Reshaping a minibinder against flavoredoxin

The starting design is a helical minibinder of 63 residues. Its first helix lies along loops of the target, a flavoredoxin from unclassified Actinomycetota, and its C-terminal tail adds a second foothold. All structures and outcomes here are computed predictions, not measurements.

Target: MKIERKPSTALLPAPVVLLSVAGLDKDKSNIITLAWAGTVCSDPPMLSVAIRPTRHSHRLVDAAREFVVNVPRADQLTEVDLAGVWSGAEHDKFAELGFTATPASRVAAPLIEECPINIECVVRHQLALGAHDLYLAEIVAVQYDEDVLDARGRVQTRELAPVAYMEGEYWSLGRRIGIYGGAAKASGRR

Starting design: MSSRWRDFARRVLHRLAARAARESGLDPDSDDVRARIAEGVDDELDHMDEDEIKRKLRELGNI

The two are predicted to dock like this:
Amino acid sequence: MKIERKPSTALLPAPVVLLSVAGLDKDKSNIITLAWAGTVCSDPPMLSVAIRPTRHSHRLVDAAREFVVNVPRADQLTEVDLAGVWSGAEHDKFAELGFTATPASRVAAPLIEECPINIECVVRHQLALGAHDLYLAEIVAVQYDEDVLDARGRVQTRELAPVAYMEGEYWSLGRRIGIYGGAAKASGRR
Amino acid sequence: MSSRWRDFARRVLHRLAARAARESGLDPDSDDVRARIAEGVDDELDHMDEDEIKRKLRELGNI
Repeated sequence: MKIERKPSTALLPAPVVLLSVAGLDKDKSNIITLAWAGTVCSDPPMLSVAIRPTRHSHRLVDAAREFVVNVPRADQLTEVDLAGVWSGAEHDKFAELGFTATPASRVAAPLIEECPINIECVVRHQLALGAHDLYLAEIVAVQYDEDVLDARGRVQTRELAPVAYMEGEYWSLGRRIGIYGGAAKASGRR
Repeated sequence: MSSRWRDFARRVLHRLAARAARESGLDPDSDDVRARIAEGVDDELDHMDEDEIKRKLRELGNI
């Protein structure tokens, strides 16, 4: 039996990311937690982020047209939550959350050094949707902590510990339950 | 070290100079303006060590 609900944002789970962006005028570089983010293209490599126009970081992204998407670890949950709750207009989030701003390789926004993955992005398109603006950004560089790569440079997904968001809750991942294409191979079904 | 911080500071200073040029009615994407910005940024950075670059970036609010 199905229960119909009003139209709502029911695509769960969402990945939790920290967006860092260069400051503007008197405003320092800032961090904002986003869950409405996703990979949208492989070639060119692109991602999307949705940001409310009322958020401090929206003005900074509009001015800079560049940002870094940092993938946090689950053990950074306190910092993740506070970066989402606080306004950069009232908090210096790098300093107050103990994050280290380090140079990006291709953009003028800082990396969050403590995050295992940093994705350097340039805005290519922006769409006003209503309560959110959607930014479509080309990925121009990716940085990995060396600890999450194996000797051949492949990502060791067990070392990442990412955070998911559902219904006001943060979730860690459980165990890996399969590999892409594994079911087709095991069943002989192509 | 100094290469990563210097390159980053160059991007930050170039962006700020481009914004200032636009606000002054210049086209920061024109070859002439772009070249003048690059020269001015390089001149400023050429005499800084890493600590001076980091201090400049903190003064500008970028770190």

On the binder's first helix, Arg4, Trp5, Phe8, Arg11 and Val12 meet the target loop running from Pro103 to Pro110, while Arg15 and Arg19 reach target Gly23 and Leu24. The tail touches target Ser29 and Ala101. Each mutant makes its substitutions in the best design so far, initially this one.

1. Problem: Binder Gly61 hydrogen-bonds through its backbone to target Ser29. What does Gly61Gln do? Solution: Predicted binding is weaker, and the mutant has no reliable placement. Glycine allows backbone shapes that other residues resist, and the tail may need one here.

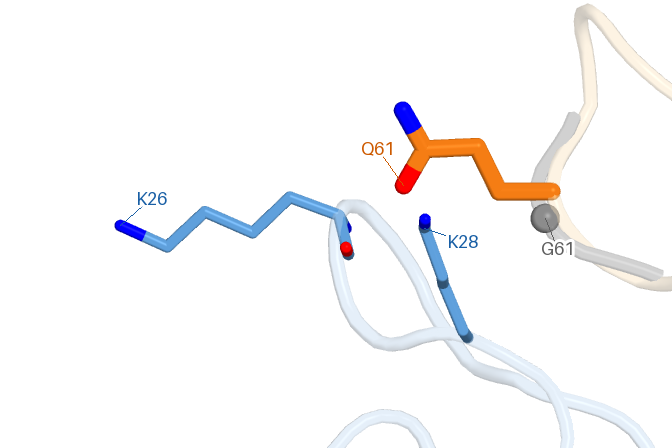
Gly61Gln near target Lys26 and Lys28, with the old side chain gray, the new one orange and target residues blue. Each close-up shows one of several predicted models, with close polar atoms joined by dashes; the text counts only contacts that most of the models share.

2. Problem: Binder Val12 rests on target Ala108. How does Val12Trp fare? Solution: It scores below the starting design, with its position uncertain. The bulky indole probably cannot fit where valine sits.

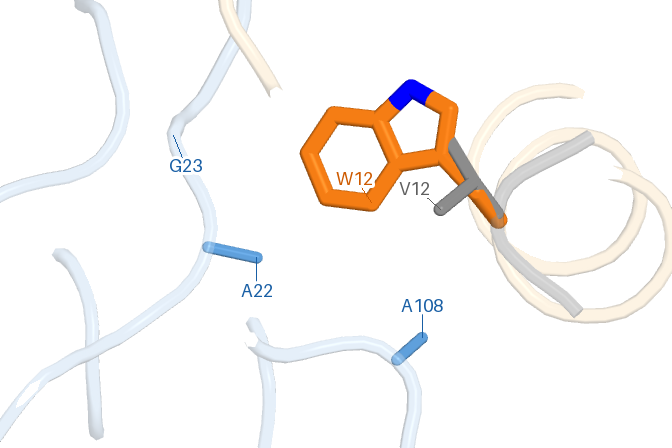
Val12Trp with target Ala22, Gly23 and Ala108.

3. Problem: Binder Phe8 packs against target Pro103, Ala108, Ala109 and Pro110. What follows from Phe8Asp? Solution: The mutant comes out far behind in the prediction, without a dependable pose. A short, charged side chain likely suits these nonpolar prolines and alanines poorly.

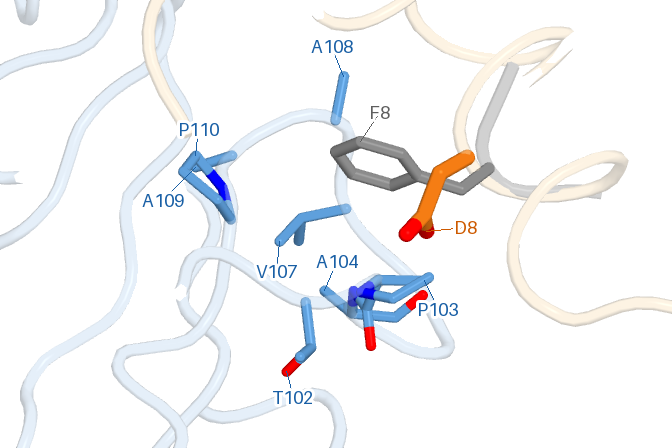
Phe8Asp, overlaid on the earlier pose, with target residues including Pro103, Ala108 and Pro110.

4. Problem: Binder Arg11 lies along target residues 105 to 108 and hydrogen-bonds to the backbone of Ala104, Ser105 and Val107. Binder Asn62 bonds through its backbone to target Ser29. What about Arg11Lys with Asn62Lys? Solution: Predicted binding is weaker and the placement unsure. Lysine keeps arginine's charge but lacks its broad array of hydrogen-bond donors, though either substitution could be responsible.

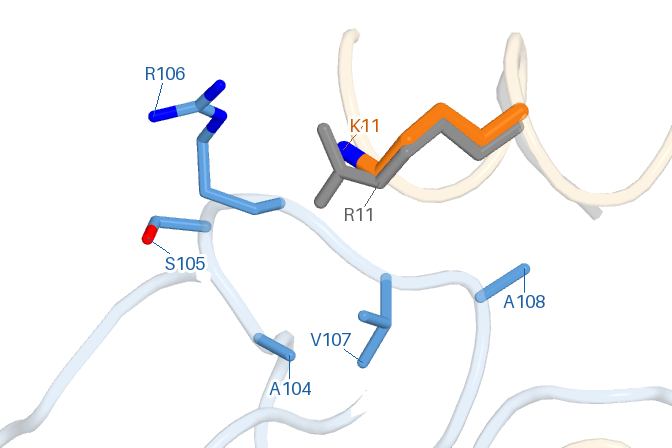
Arg11Lys beside target Ala104 through Ala108.

5. Problem: Binder Arg11 holds that loop, and binder Ile63 touches target Ala101. How do Arg11Leu and Ile63Leu compare? Solution: The pair scores below the starting design, and no trustworthy pose emerges. Leucine's side chain cannot form hydrogen bonds, a plausible cost at 11, but the tail has changed too.

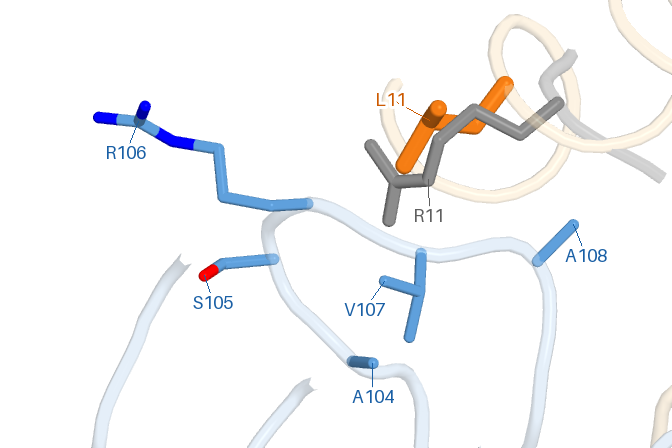
Arg11Leu beside target Ala104 through Ala108.

6. Problem: Binder Leu60, on the third helix, only grazes target Asp25. What if Leu60Glu accompanies Arg11Lys at the loop? Solution: Predicted binding is much weaker, with no settled placement. Glutamate might repel Asp25 or unsettle the binder's fold, adding to any cost of losing arginine.

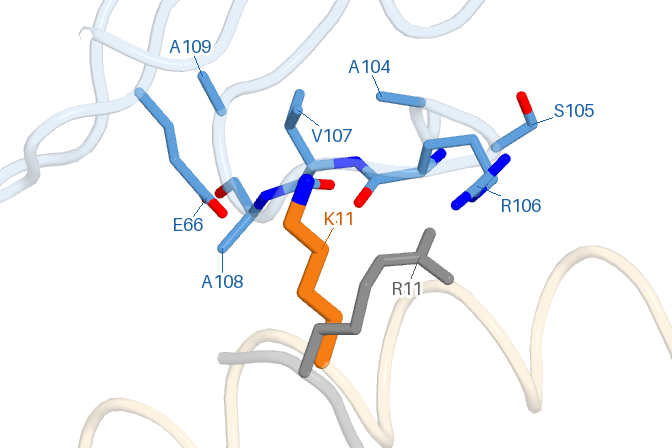
Arg11Lys, overlaid on the earlier pose, with target Glu66 and Ala104 through Ala109.

7. Problem: Binder Phe8 covers the target's proline and alanine patch, and binder Arg15 bonds to the backbone of target Gly23. What do Phe8Trp and Arg15Tyr bring? Solution: The mutant comes out ahead in the prediction and becomes the best design so far. Trp8 keeps the old contacts, adds target Ala104 and hydrogen-bonds to the backbone of Val107 and Ala108. Tyr15 packs against target Ala22, Ala63 and Ala64. Binder Arg11 loses part of its hold, but the two rings plausibly compensate by covering more nonpolar surface. Their separate shares are unknown.

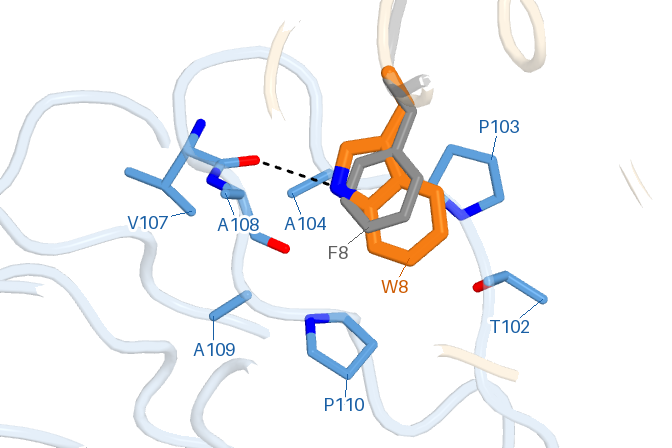
Phe8Trp with target residues including Pro103, Val107, Ala108 and Pro110.

8. Problem: Binder Val33, on the second helix, has no lasting target contact, and binder Asn62 now only brushes the target around Gly23 and Ser29. What comes of Val33Ala with Asn62Gln? Solution: Predicted binding is stronger, and both are carried forward. Gln62 packs against target Gly23 and bonds to its backbone, while its own backbone bonds to Ser29. Binder Arg11 regains its bond to target Ala104. Glutamine's extra reach may help, although Ala33, still without steady contact, could act through the fold.

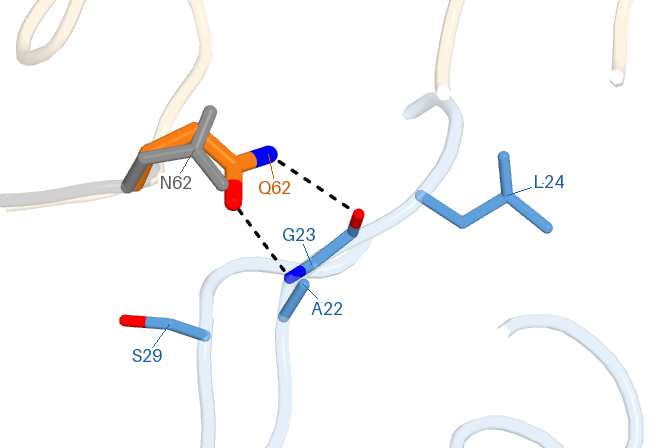
Asn62Gln with target Ala22, Gly23, Leu24 and Ser29.

9. Problem: Binder Tyr15 covers its three alanines and now bonds to the backbone of target Ala64, while binder Leu16 touches target Leu24. Where do Tyr15Gln and Leu16Ile land? Solution: They score about level with the best design so far, which stays. Gln15 keeps the Ala64 bond, touches target Ala108 and adds a bond to Glu66. Ile16 makes no steady contact, and Arg11 loses its Ala104 bond. Gains and losses may cancel.

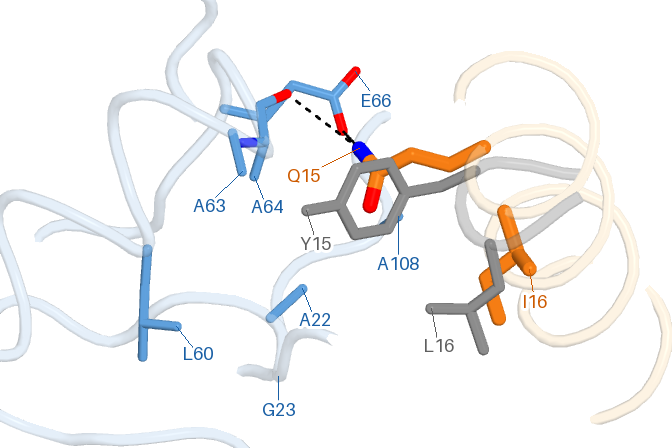
Tyr15Gln and Leu16Ile with target residues including Ala22, Ala64, Glu66 and Ala108.

10. Problem: Binder Arg11 bonds to the target's loop backbone, and binder Leu16 meets target Leu24. What happens with Arg11Trp and Leu16Val? Solution: This mutant scores far below the best design so far and cannot be placed reliably. A rigid indole probably cannot reproduce arginine's bonds, and valine is less suited to a helix than leucine.

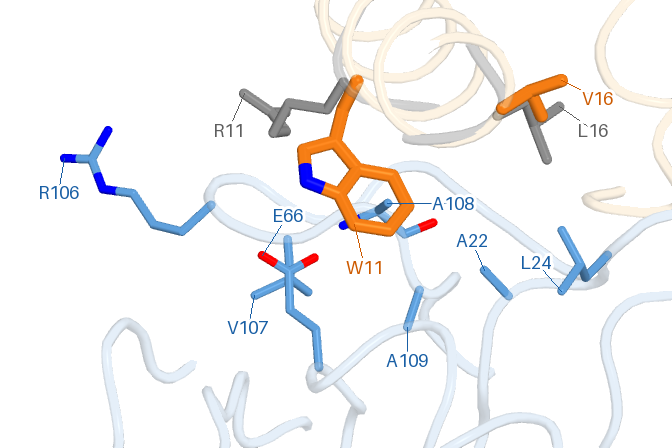
Arg11Trp and Leu16Val, overlaid on the earlier pose, with target residues including Leu24 and Arg106 through Ala109.

11. Problem: Binder Trp8 and Arg11 both pack against the target loop around Ala108 and bond to its backbone. How do Trp8Tyr and Arg11Met perform? Solution: Predicted binding is much weaker, and the pose is uncertain. Removing both the indole NH and the guanidinium group likely costs backbone bonds at neighbouring sites.

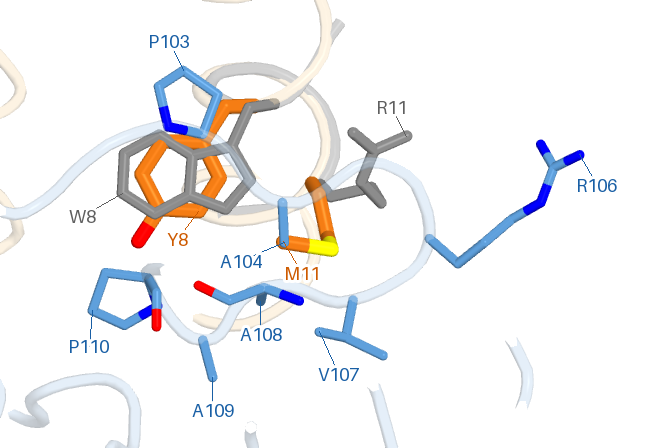
Trp8Tyr and Arg11Met, overlaid on the earlier pose, with target Pro103, Ala104 and Arg106 through Pro110.

12. Problem: Binder Arg19 leans on target Leu24. What does Arg19Tyr do? Solution: It scores above the best design so far and takes its place. Tyr19 keeps Leu24 and also reaches target Ala63. The ring seems to bridge these nonpolar side chains better than a flexible, charged arginine.

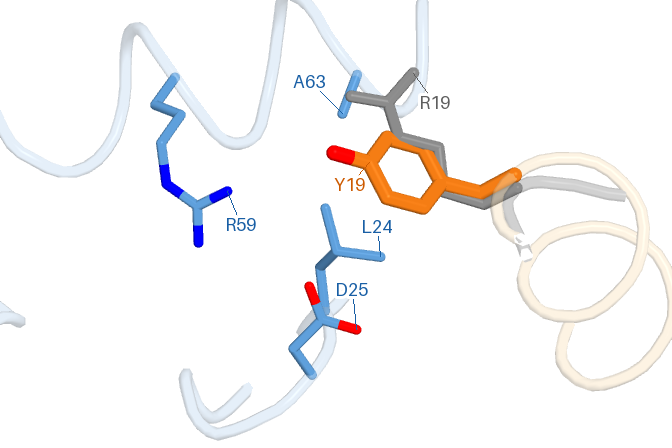
Arg19Tyr with target Leu24, Asp25, Arg59 and Ala63.

13. Problem: Binder Leu16 and Tyr19 share target Leu24, and Tyr19 also touches target Ala63. What about Leu16Glu with Tyr19Ile? Solution: The mutant falls far behind in the prediction. Glu16 has no steady contact, and Ile19 keeps only Leu24. Binder Gln62 gains contact with target Ala22, but Tyr15 loses its Ala64 bond and binder Glu23 approaches the like-charged target Asp25. Thinner packing and repulsion may both contribute.

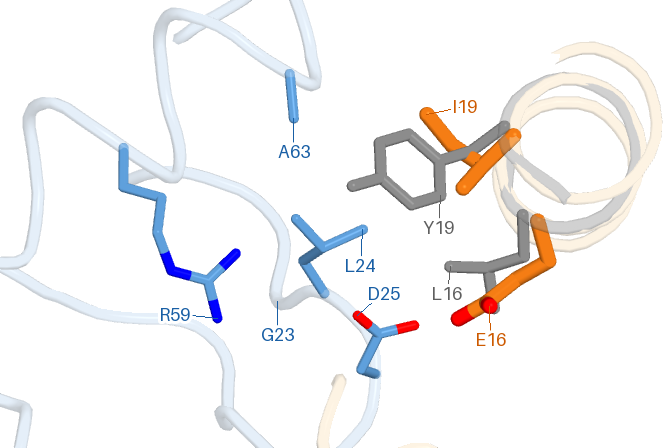
Leu16Glu and Tyr19Ile with target Gly23, Leu24, Asp25, Arg59 and Ala63.

14. Problem: Binder Tyr15 sits on target Ala22, Ala63 and Ala64, bonding to the backbone of the last. How does Tyr15Trp compare? Solution: Predicted binding is much weaker. Trp15 touches target Ala22, Leu24, Ala64 and Ala108, but loses Ala63 and the hydrogen bond. Binder Leu16 loses Leu24, and Trp8 loses a bond it had acquired to the backbone of target Ala109. The larger ring may push the helix out of position.

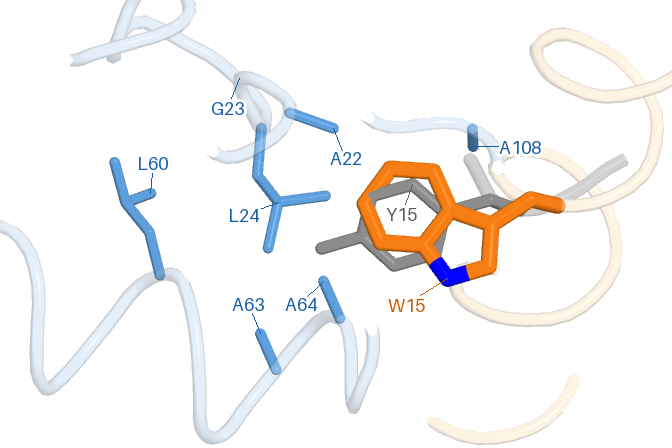
Tyr15Trp with target residues including Ala22, Leu24, Ala63, Ala64 and Ala108.

15. Problem: Binder Tyr15 covers the target alanines, and binder Tyr19 spans target Leu24 and Ala63. What results from Tyr15Leu with Tyr19His? Solution: The prediction is roughly a tie, so the tyrosines stay. Leu15 packs against target Leu24, Ala64 and Ala108, while His19 keeps Leu24 and bonds to Asp25. The Ala64 bond and Trp8's Ala109 bond vanish here too, so those losses need not be costly, perhaps because the new contacts compensate.

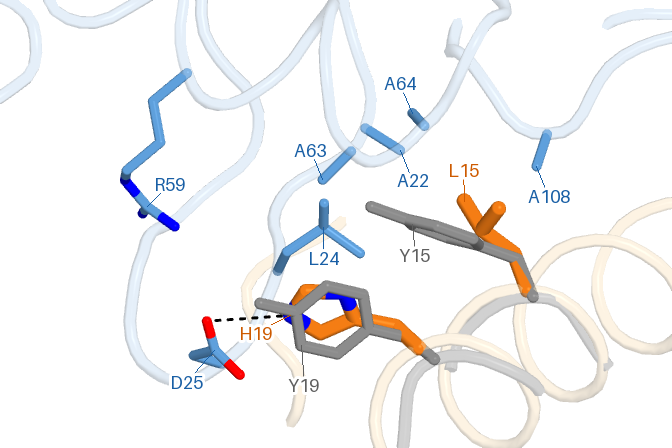
Tyr15Leu and Tyr19His with target residues including Leu24, Asp25, Ala64 and Ala108.

16. Problem: Binder Leu16 touches target Leu24, and binder Ile63 touches target Ala101. What do Leu16Ala and Ile63Ala do? Solution: The pair scores far below the best design so far. Ala16 makes no steady contact, and the binder's new Ala63 hardly reaches Ala101. Tyr19 loses target Ala63, Trp8 loses its Ala109 bond, and the tail's Ser29 bond shifts from Gln62 to Gly61. Trimming both side chains probably loosens the interface or the fold.

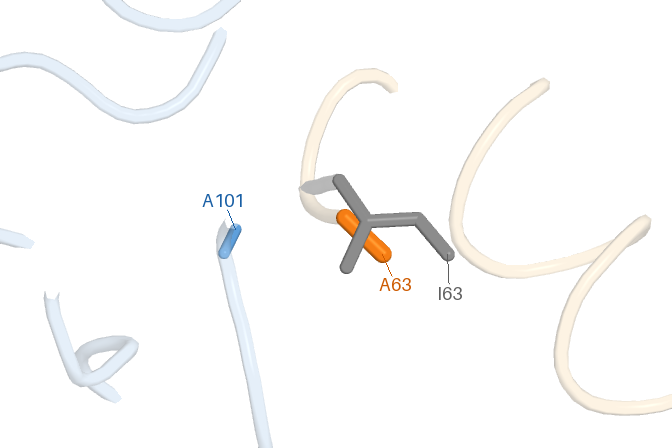
Ile63Ala beside target Ala101.

17. Problem: Binder Arg11 now bonds to the backbone of target Ser105 and lies along residues 105 to 108, while binder Tyr15 covers the alanines and bonds to target Ala64. How do Arg11Lys and Tyr15Val fare? Solution: The mutant comes out behind in the prediction. Lys11 touches only target Arg106, Val107 and Ala108, and Val15 only Ala64 and Ala108. Neither hydrogen-bonds to the target, which may explain the decline.

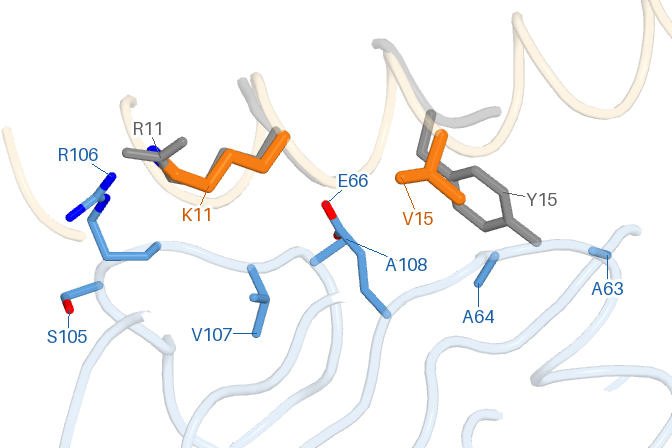
Arg11Lys and Tyr15Val with target Ala63, Ala64, Glu66 and Ser105 through Ala108.

The best design overall is mutant 12, carrying Phe8Trp, Arg15Tyr, Arg19Tyr, Val33Ala and Asn62Gln. Its predicted binding is much stronger than the starting design's, and its interface is modelled with confidence.

Final design: MSSRWRDWARRVLHYLAAYAARESGLDPDSDDARARIAEGVDDELDHMDEDEIKRKLRELGQI

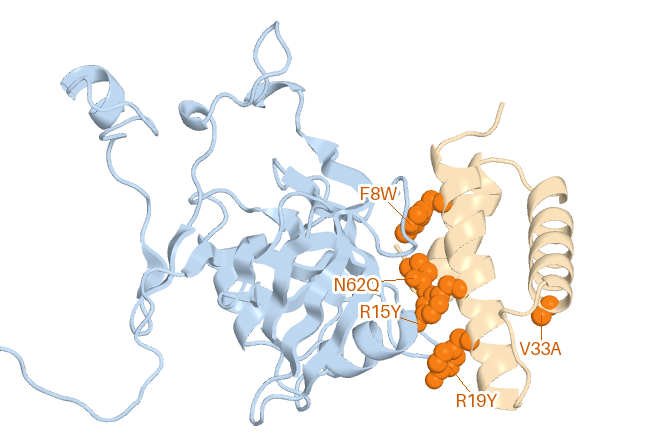
The final complex, with the target pale blue, the binder pale orange and side chains that differ from the start as orange spheres.

The predictions favor a binder that covers this target's small nonpolar side chains while hydrogen-bonding to its exposed backbone. Binder positions 8 and 11 hold the loop from target Pro103 to Pro110, with tryptophan preferred at 8 and arginine at 11. Every mutant replacing Arg11 falls behind, though each also carries another substitution. Tyrosines at binder positions 15 and 19 cover target Ala22, Leu24, Ala63 and Ala64. Glutamine or leucine at 15 and histidine at 19 hold level in the combinations tried.

The predictions also favor keeping the binder's compact Val12, nonpolar bulk at 16 and 63, and a tail with Gly61 and Gln62 against target Ser29 and Gly23. They argue against aspartate at 8, tryptophan at 12 or 15 and, less certainly, acidic side chains near target Asp25.